# Fitting a helical minibinder to a cyclophilin-like domain

A surface that mixes aromatic rings with polar and acidic groups poses a chemical problem: a binder must cover the rings while replacing the hydrogen bonds that buried groups would otherwise make with water. An 81-residue minibinder faced such a site, formed largely of strands, on a cyclophilin-like domain-containing protein from Erysipelotrichaceae. All structures were computed, and the changes in affinity inferred from them have not been checked by experiment.

Target sequence: MLLCGCAGTQNEMAEKGKEMKKEMELCINGEQSMVRWEENETVSGLMDMLDEEGPIDISMHLYGGFEQVGDLGRDLISSDKRITTSPGDIVLYQGNQIVVFFGSNTWEYTRLGTITDGSQQKLEADDVTISLKKRD

Starting binder: DDDEAYKKFLKILKNDEAQFLSQVEQYANLPGGKEKLLKILEDFVKLQEIRIKKVKSPKLRAKQKAALEKVRQRNLDKVNQ

The two are predicted to dock like this:
């Protein structure tokens, strides 16, 4: 008499292993943007934050006619460098502020990613909220 | 505590001011540059005011508002030179 239940257990482990690989999703006022995310320690820290806190919503504020800036609500490990941004760039400023560009600026930032579908045009408005979450 | 929160606010304010001063150097002598810098200064102040509004301690808010006003005024003077 075979009383083996081992096959079910191994299938469950294999299935759960596939759920470990997730990517971040950015929404601007509830509409998903296509983003190419950087592969760096800061992005990894942001993904860890989303694992701990779940999805986050960030109220954004216009600055200078070229960017939206919002508080992340905590500090992340960062490596700010002097860069010149382009429309669509997403950066971390001072370890605690998410900045998304619809214009250009030169300053000290840590790159997070770049919007690739032109949706940064939606940032040229008042009352912008962005949302960050890990993809389901 | 309020002292640590105030020091953190001053650090943020100092870093944001450094960015503004870089923009003064970029725009001060260009046509329309003064008007652009005044708008950027307005946005700078609005950002700090939003941060201050989230602070629950009235004492801390008053200290932060005083520090912001000093920074606002000296940078306004610089733009208007």
């Amino acid at each position: 008499m075979l009383l083996c239940g081992c096959a079910g257990t191994q299938n469950e482990m294999a299935e759960k292993g596939k759920e470990m690989k997730k990517e971040m999703e950015l929404c601007i006022n509830g509409e998903q943007s296509m983003v190419r995310w950087e592969e760096n320690e800061t992005v990894s820290g942001l993904m860890d934050m989303l694992d701990e806190e779940g999805p986050i919503d960030i109220s954004m504020h216009l600055y200078g006619g070229f960017e939206q800036v919002g508080d992340l609500g905590r500090d992340l490990i960062s490596s700010d460098k002097r860069i010149t941004t382009s429309p669509g760039d997403i950066v971390l400023y001072q370890g605690n502020q998410i900045v998304v560009f619809f214009g250009s600026n030169t300053w000290e930032y840590t790159r997070l990613g770049t919007i690739t579908d032109g949706s940064q045009q939606k940032l040229e408005a008042d009352d912008v909220t962005i949302s960050l979450k890990k993809r389901d | 505590d309020d002292d640590e929160a105030y020091k953190k606010f001053l650090k943020i304010l100092k870093n944001d001011e450094a960015q503004f001063l870089s923009q003064v150097e970029q725009y001060a002598n260009l046509p329309g540059g003064k008007e652009k810098l005044l708008k950027i200064l307005e946005d700078f102040v609005k950002l700090q005011e939003i941060r201050i509004k989230k602070v629950k301690s009235p004492k801390l808010r008053a200290k932060q508002k005083a520090a912001l006003e000093k920074v606002r005024q000296r940078n306004l003077d610089k733009v208007n030179q």

The binder's first helix lay against target Tyr93, Gln94 and Trp107, and its second crossed target His61, Tyr63 and Gly64. Each candidate was made from the best design so far and compared with it.

## 1. Gln48Ala

Binder Gln48, in the second helix, had no lasting contact with the target. Its mutation to alanine was expected to enhance affinity greatly and was carried forward. Ala48 made no steady contact either, and binder Leu47 lost its packing against target Val69. The contacts did not explain the gain, though alanine's preference for helices may have contributed.

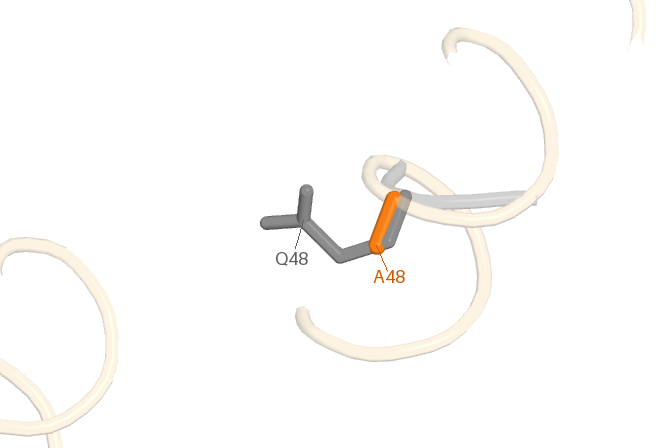
Gln48Ala, with the old side chain gray and the new one orange; target residues, blue in other close-ups, are too distant to appear. Each close-up shows one of several predicted models, with close polar atoms joined by dashes; the discussion ignores those that don't recur across predictions.

## 2. Ile40Met

Binder Ile40, in the second helix, rested on target Tyr63. Methionine left predicted affinity essentially unchanged and was not retained. It lay against target Gly64 and Phe66 instead, apparently trading one patch of packing for another of similar value.

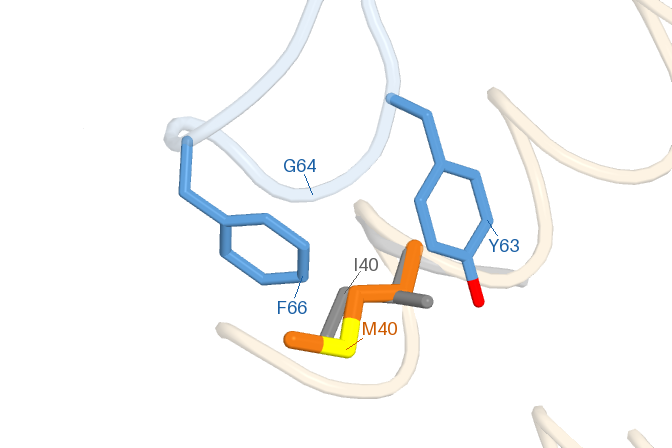
Ile40Met with target Tyr63, Gly64 and Phe66.

## 3. Asp16His

From the first helix, binder Asp16 hydrogen-bonded to target Tyr93 and Gln94. Histidine was expected to reduce affinity sharply, so aspartate stayed. His16 made neither bond and only grazed target Tyr63. A compact carboxylate probably accepted these two hydrogen bonds in a geometry that the bulkier ring could not reproduce.

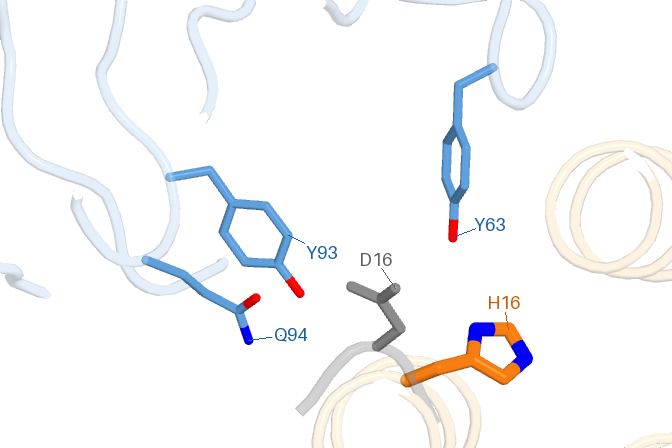
Asp16His with target Tyr63, Tyr93 and Gln94.

## 4. Gln19Ile

Binder Gln19, in the first helix, hydrogen-bonded to target Tyr63 and leaned on Trp107. A large reduction in affinity was expected from isoleucine, which was discarded. Ile19 packed against target Tyr93 and Trp107 but offered no side-chain hydrogen bond, and binder Asn15 and Asp16 lost their bonds to target Gln94. Added hydrophobic contact seemingly could not repay the disturbance to the polar network.

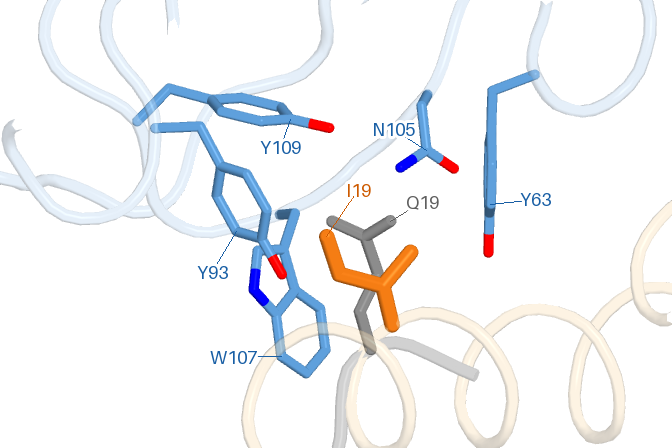
Gln19Ile with target Tyr63, Tyr93 and Trp107.

## 5. Gln19Trp

Tryptophan next replaced the same glutamine beside target Tyr63 and Trp107. This candidate was expected to reduce affinity severely and was set aside. It could not be placed reliably on the target, so its contacts were unknown. The indole may have been too large for the space among the target's rings.

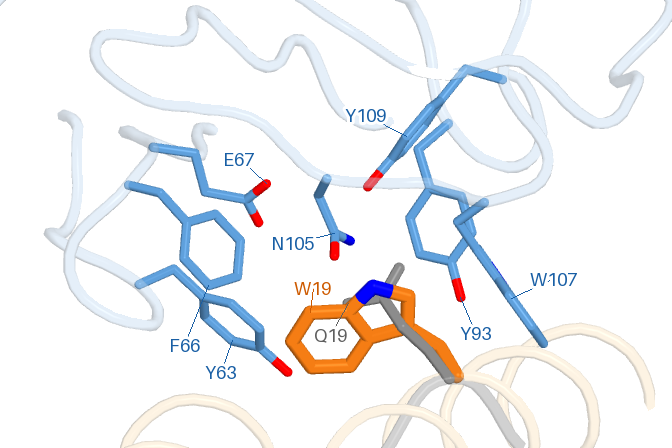
Gln19Trp with target Tyr63, Tyr93, Trp107 and Tyr109.

## 6. Ala18Val + Ile40Glu

Binder Ala18 touched target Trp107, while binder Ile40 touched target Tyr63. Together the mutations were expected to reduce affinity greatly, and neither was kept. No dependable binding geometry emerged. A charge beside the tyrosine or a branched side chain against the tryptophan could have been responsible, but their effects were inseparable.

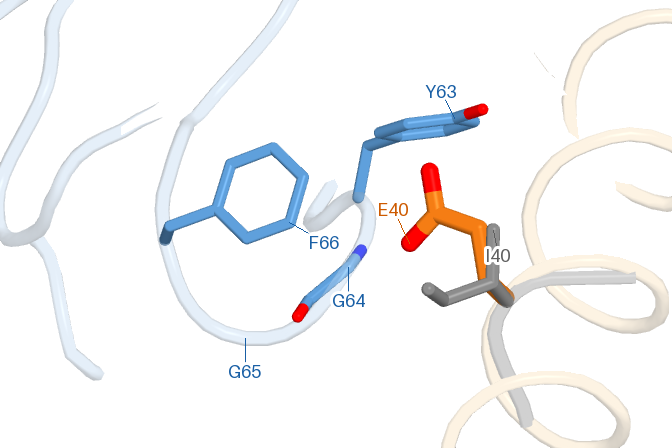
Ile40Glu, laid onto the earlier design's pose, with target Tyr63, Gly64, Gly65 and Phe66.

## 7. Phe44Met

Binder Phe44, in the second helix, only brushed target Tyr63. Methionine was expected to enhance affinity and joined Ala48 in the best design so far. Its own contact remained marginal, but binder Leu47 regained target Val69, and binder Ile12 formed a backbone hydrogen bond to target Gln94. The flexible side chain may have let both helices settle more favorably.

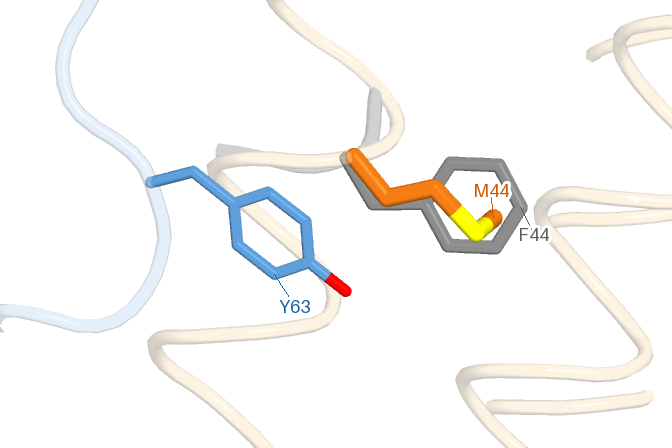
Phe44Met with target Tyr63.

## 8. Asp43His + Met44Gln

Binder Asp43 lay against target Tyr63 and hydrogen-bonded to the Gly64 backbone, while binder Met44 skimmed the same tyrosine. The pair was expected to reduce affinity substantially and was dropped. His43 bonded to the backbones of target Leu62 and Gly64, and Gln44 stayed peripheral, but binder Leu47 lost contact with target Tyr63 and binder Ile12 and Gln19 each lost a hydrogen bond. Either mutation could have compromised the wider fit.

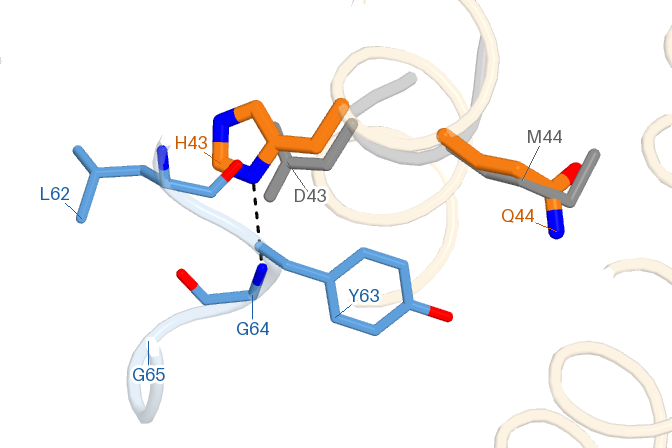
Asp43His + Met44Gln with target Leu62, Tyr63, Gly64 and Gly65.

## 9. Ile40Leu + Arg51Val

In the binder's second helix, Ile40 contacted target Tyr63 and Arg51 hydrogen-bonded to target Gln97. Little change in affinity was expected, and the candidate was not adopted. Leu40 reached target Phe66 as well as Tyr63, whereas Val51 had no stable partner. Both mutations may have been tolerated, or their effects may have cancelled.

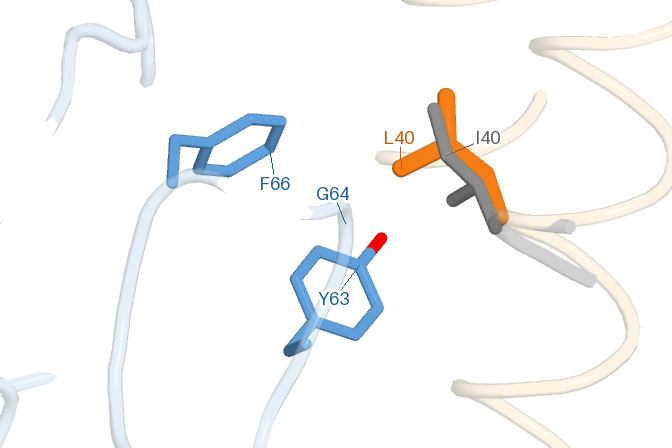
Ile40Leu with target Tyr63, Gly64 and Phe66.

## 10. Arg51Ala

This mutation alone removed the binder arginine that bonded to target Gln97. Predicted affinity held level, and Arg51 remained. Ala51 made no persistent contact, but binder Lys54 formed a salt bridge with target Asp71. The arginine's bond was presumably either of little value or readily compensated.

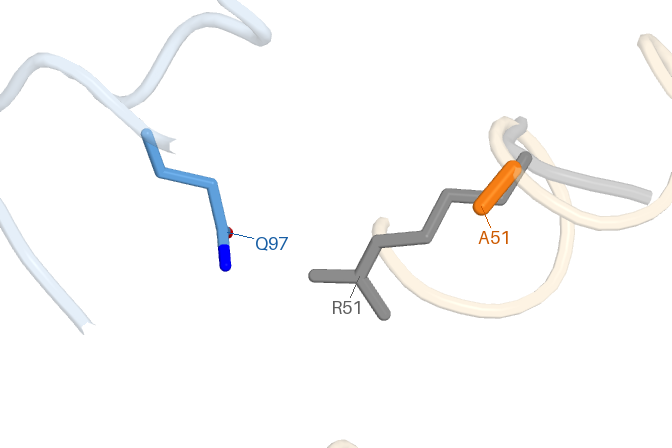
Arg51Ala with target Gln97.

## 11. Gln19Glu + Gln23Gly

Binder Gln19 now hydrogen-bonded to target Tyr93, Asn105 and Tyr109 while resting on Trp107, and binder Gln23 bonded to target Tyr63 and Asn105. Mutating both was expected to reduce affinity steeply, so the glutamines stayed. Glu19 preserved the three bonds but brought negative charge close to target Glu67, and Gly23 lost both of its partners. Repulsion, lost bonds and glycine's tendency to loosen helices were all plausible causes.

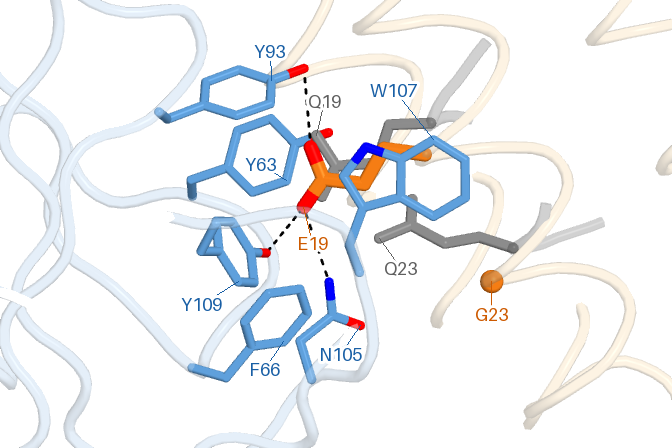
Gln19Glu + Gln23Gly with target Tyr63, Tyr93, Asn105, Trp107 and Tyr109.

## 12. Asp43Phe

Phenylalanine replaced binder Asp43, the partner of target Tyr63 and the Gly64 backbone. The expected result was a large reduction in affinity, and the mutation was rejected. Phe43 met target Glu67, Trp107 and Tyr109 as the binder shifted, breaking the salt bridge from binder Lys8 to target Asp75 and two hydrogen bonds to target Gln94. The ring apparently found room only at the expense of the original arrangement.

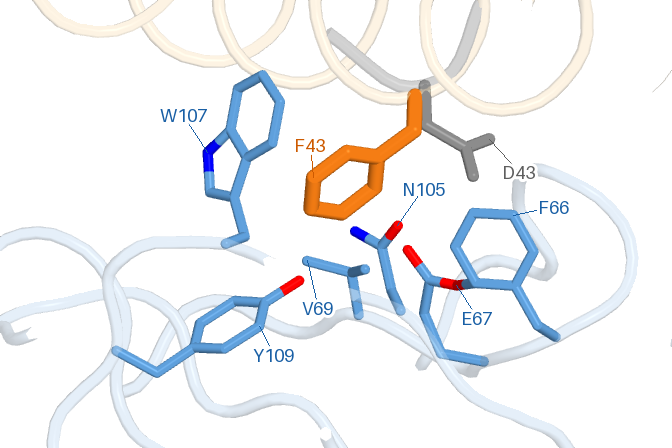
Asp43Phe, with the old binder laid onto the new pose, beside target Glu67, Trp107 and Tyr109.

## 13. Asp16Met + Asp43Ser

Binder Asp16 bonded to target Tyr93 and Gln94, and binder Asp43 engaged target Tyr63 and Gly64. Replacing both was expected to reduce affinity greatly, and the candidate went no further. Ser43 preserved the aspartate's contacts, but Met16 scarcely reached target Tyr93, and the salt bridge from binder Lys8 disappeared. As with Asp16His, the missing hydrogen bonds were a likely cause, although a cost from serine could not be excluded.

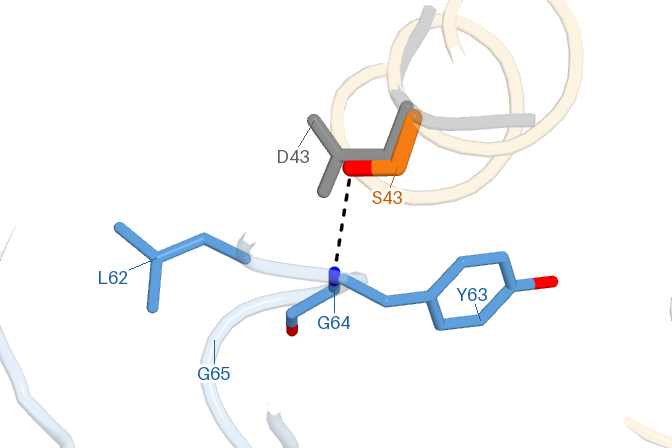
Asp43Ser with target Leu62, Tyr63, Gly64 and Gly65.

## 14. Gln19Lys + Gln26Ile

Binder Gln19 touched target Trp107 and bonded to Tyr93, Asn105 and Tyr109, whereas binder Gln26 merely grazed target Thr106. This pair was expected to enhance affinity, and both mutations were carried forward. Lys19 packed among target Tyr63, Tyr93 and Trp107 and formed a salt bridge with Glu67, while Ile26 had no steady contact. Lysine plausibly suited the site by passing its hydrocarbon chain between the rings to reach the acid, but its contribution was not isolated.

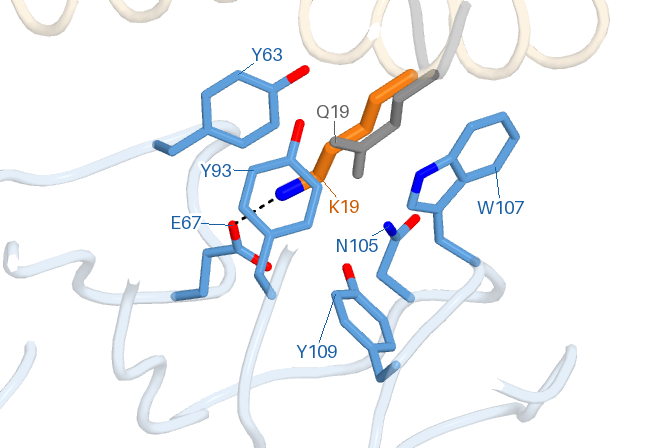
Gln19Lys with target Tyr63, Glu67, Tyr93 and Trp107.

## 15. Asn15Gly

Binder Asn15 both packed against and hydrogen-bonded to target Gln94. With glycine, affinity was expected to stay about the same, and asparagine was retained. Gly15 made a backbone hydrogen bond to target Tyr93, and binder Lys19 gained a bond to target Tyr109, perhaps offsetting the lost side chain.

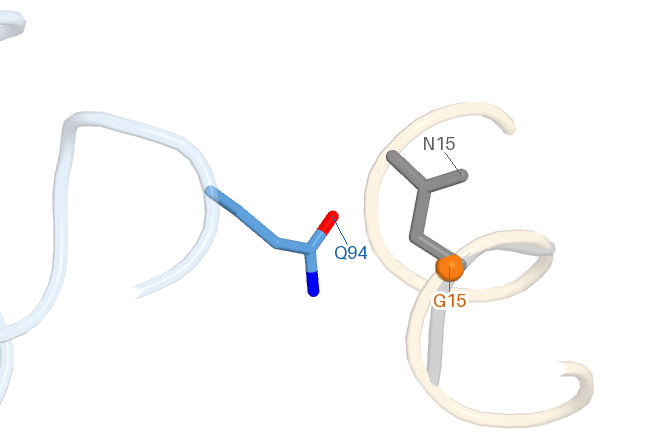
Asn15Gly with target Gln94.

## 16. Ala18Ser

Binder Ala18 sat against target Trp107. Serine made no appreciable difference to predicted affinity and was not taken up. It touched the same ring, suggesting that either small side chain could serve.

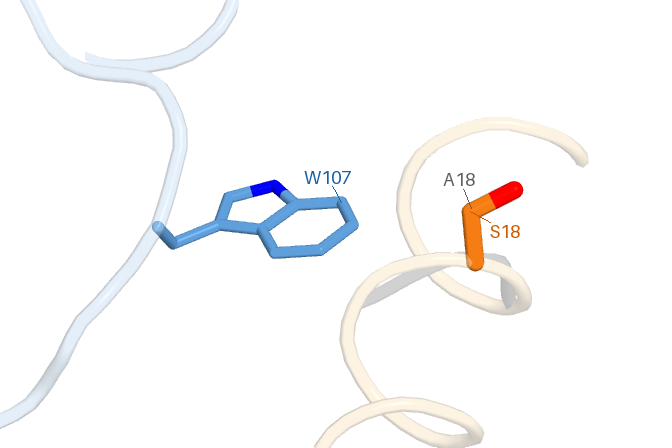
Ala18Ser with target Trp107.

## 17. Lys19Thr + Ile40Val

Binder Lys19 paired with target Glu67 amid three aromatic rings, and binder Ile40 covered target Tyr63 and Gly64. Shortening both was expected to reduce affinity sharply, so neither mutation was kept. The modeled placement was too uncertain to assign contacts. Threonine could not have supplied the salt bridge, and valine may have packed less fully, but the loss could not be apportioned.

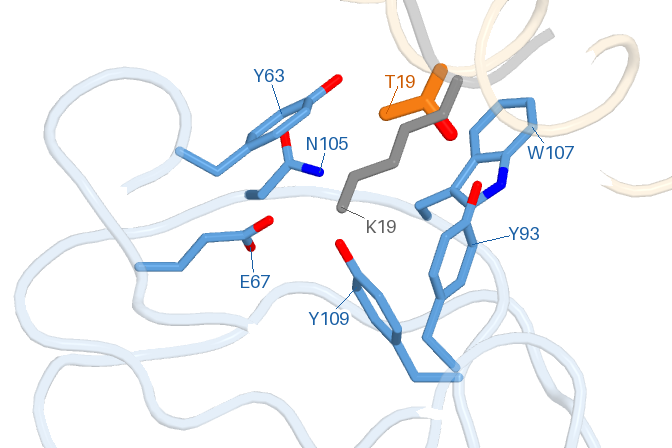
Lys19Thr with target Tyr63, Glu67, Tyr93 and Trp107.

## 18. Arg51Leu

Binder Arg51 still hydrogen-bonded to target Gln97. Leucine was expected to leave affinity much as it was, and arginine stayed. Leu51 rested against target Asp71 instead. Together with the valine and alanine candidates, this suggested that the arginine's bond was dispensable.

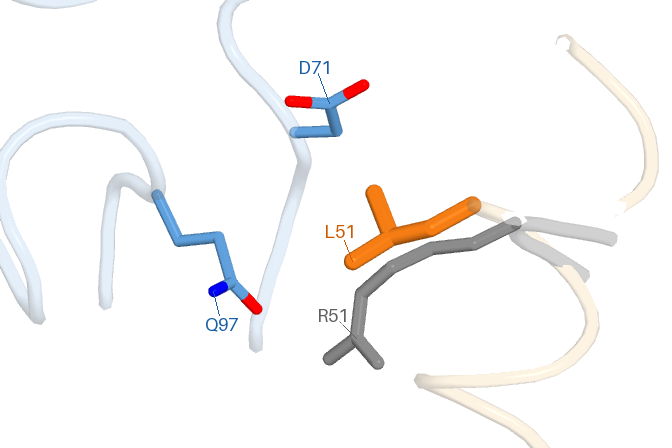
Arg51Leu with target Asp71 and Gln97.

## The resulting design and the site's preferences

The best design overall, candidate 14, carried Gln19Lys + Gln26Ile + Phe44Met + Gln48Ala, a combination expected to enhance affinity greatly over the start.

Final binder: DDDEAYKKFLKILKNDEAKFLSQVEIYANLPGGKEKLLKILEDMVKLAEIRIKKVKSPKLRAKQKAALEKVRQRNLDKVNQ

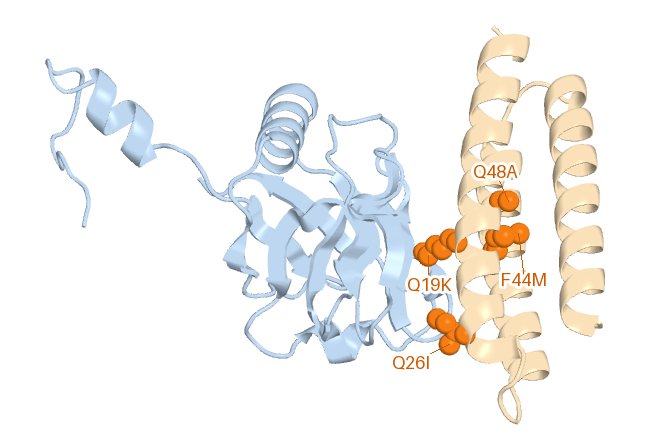
The final complex, with the target pale blue, the binder pale orange and side chains that differ from the start as orange spheres.

In the binder's first helix, the predictions favored a compact hydrogen-bond acceptor, Asp16, facing target Tyr93 and Gln94. At position 19 they favored a long, unbranched side chain with a polar tip, especially lysine (tested alongside Ile26) reaching target Glu67. In the second helix they favored Asp43 against the target's Gly64 backbone, with hydrophobic residues at binder positions 40 and 47 around target Tyr63. Binder Met44 and Ala48 helped despite little or no direct contact, while positions 15 and 51 tolerated change and position 18 accepted serine.

The mutations to avoid, according to the predictions, were histidine at binder position 16, isoleucine or tryptophan at 19, and phenylalanine at 43. Acidic or short branched residues at 19 and 40, and glycine at 23, were also disfavored, though only as members of paired mutations.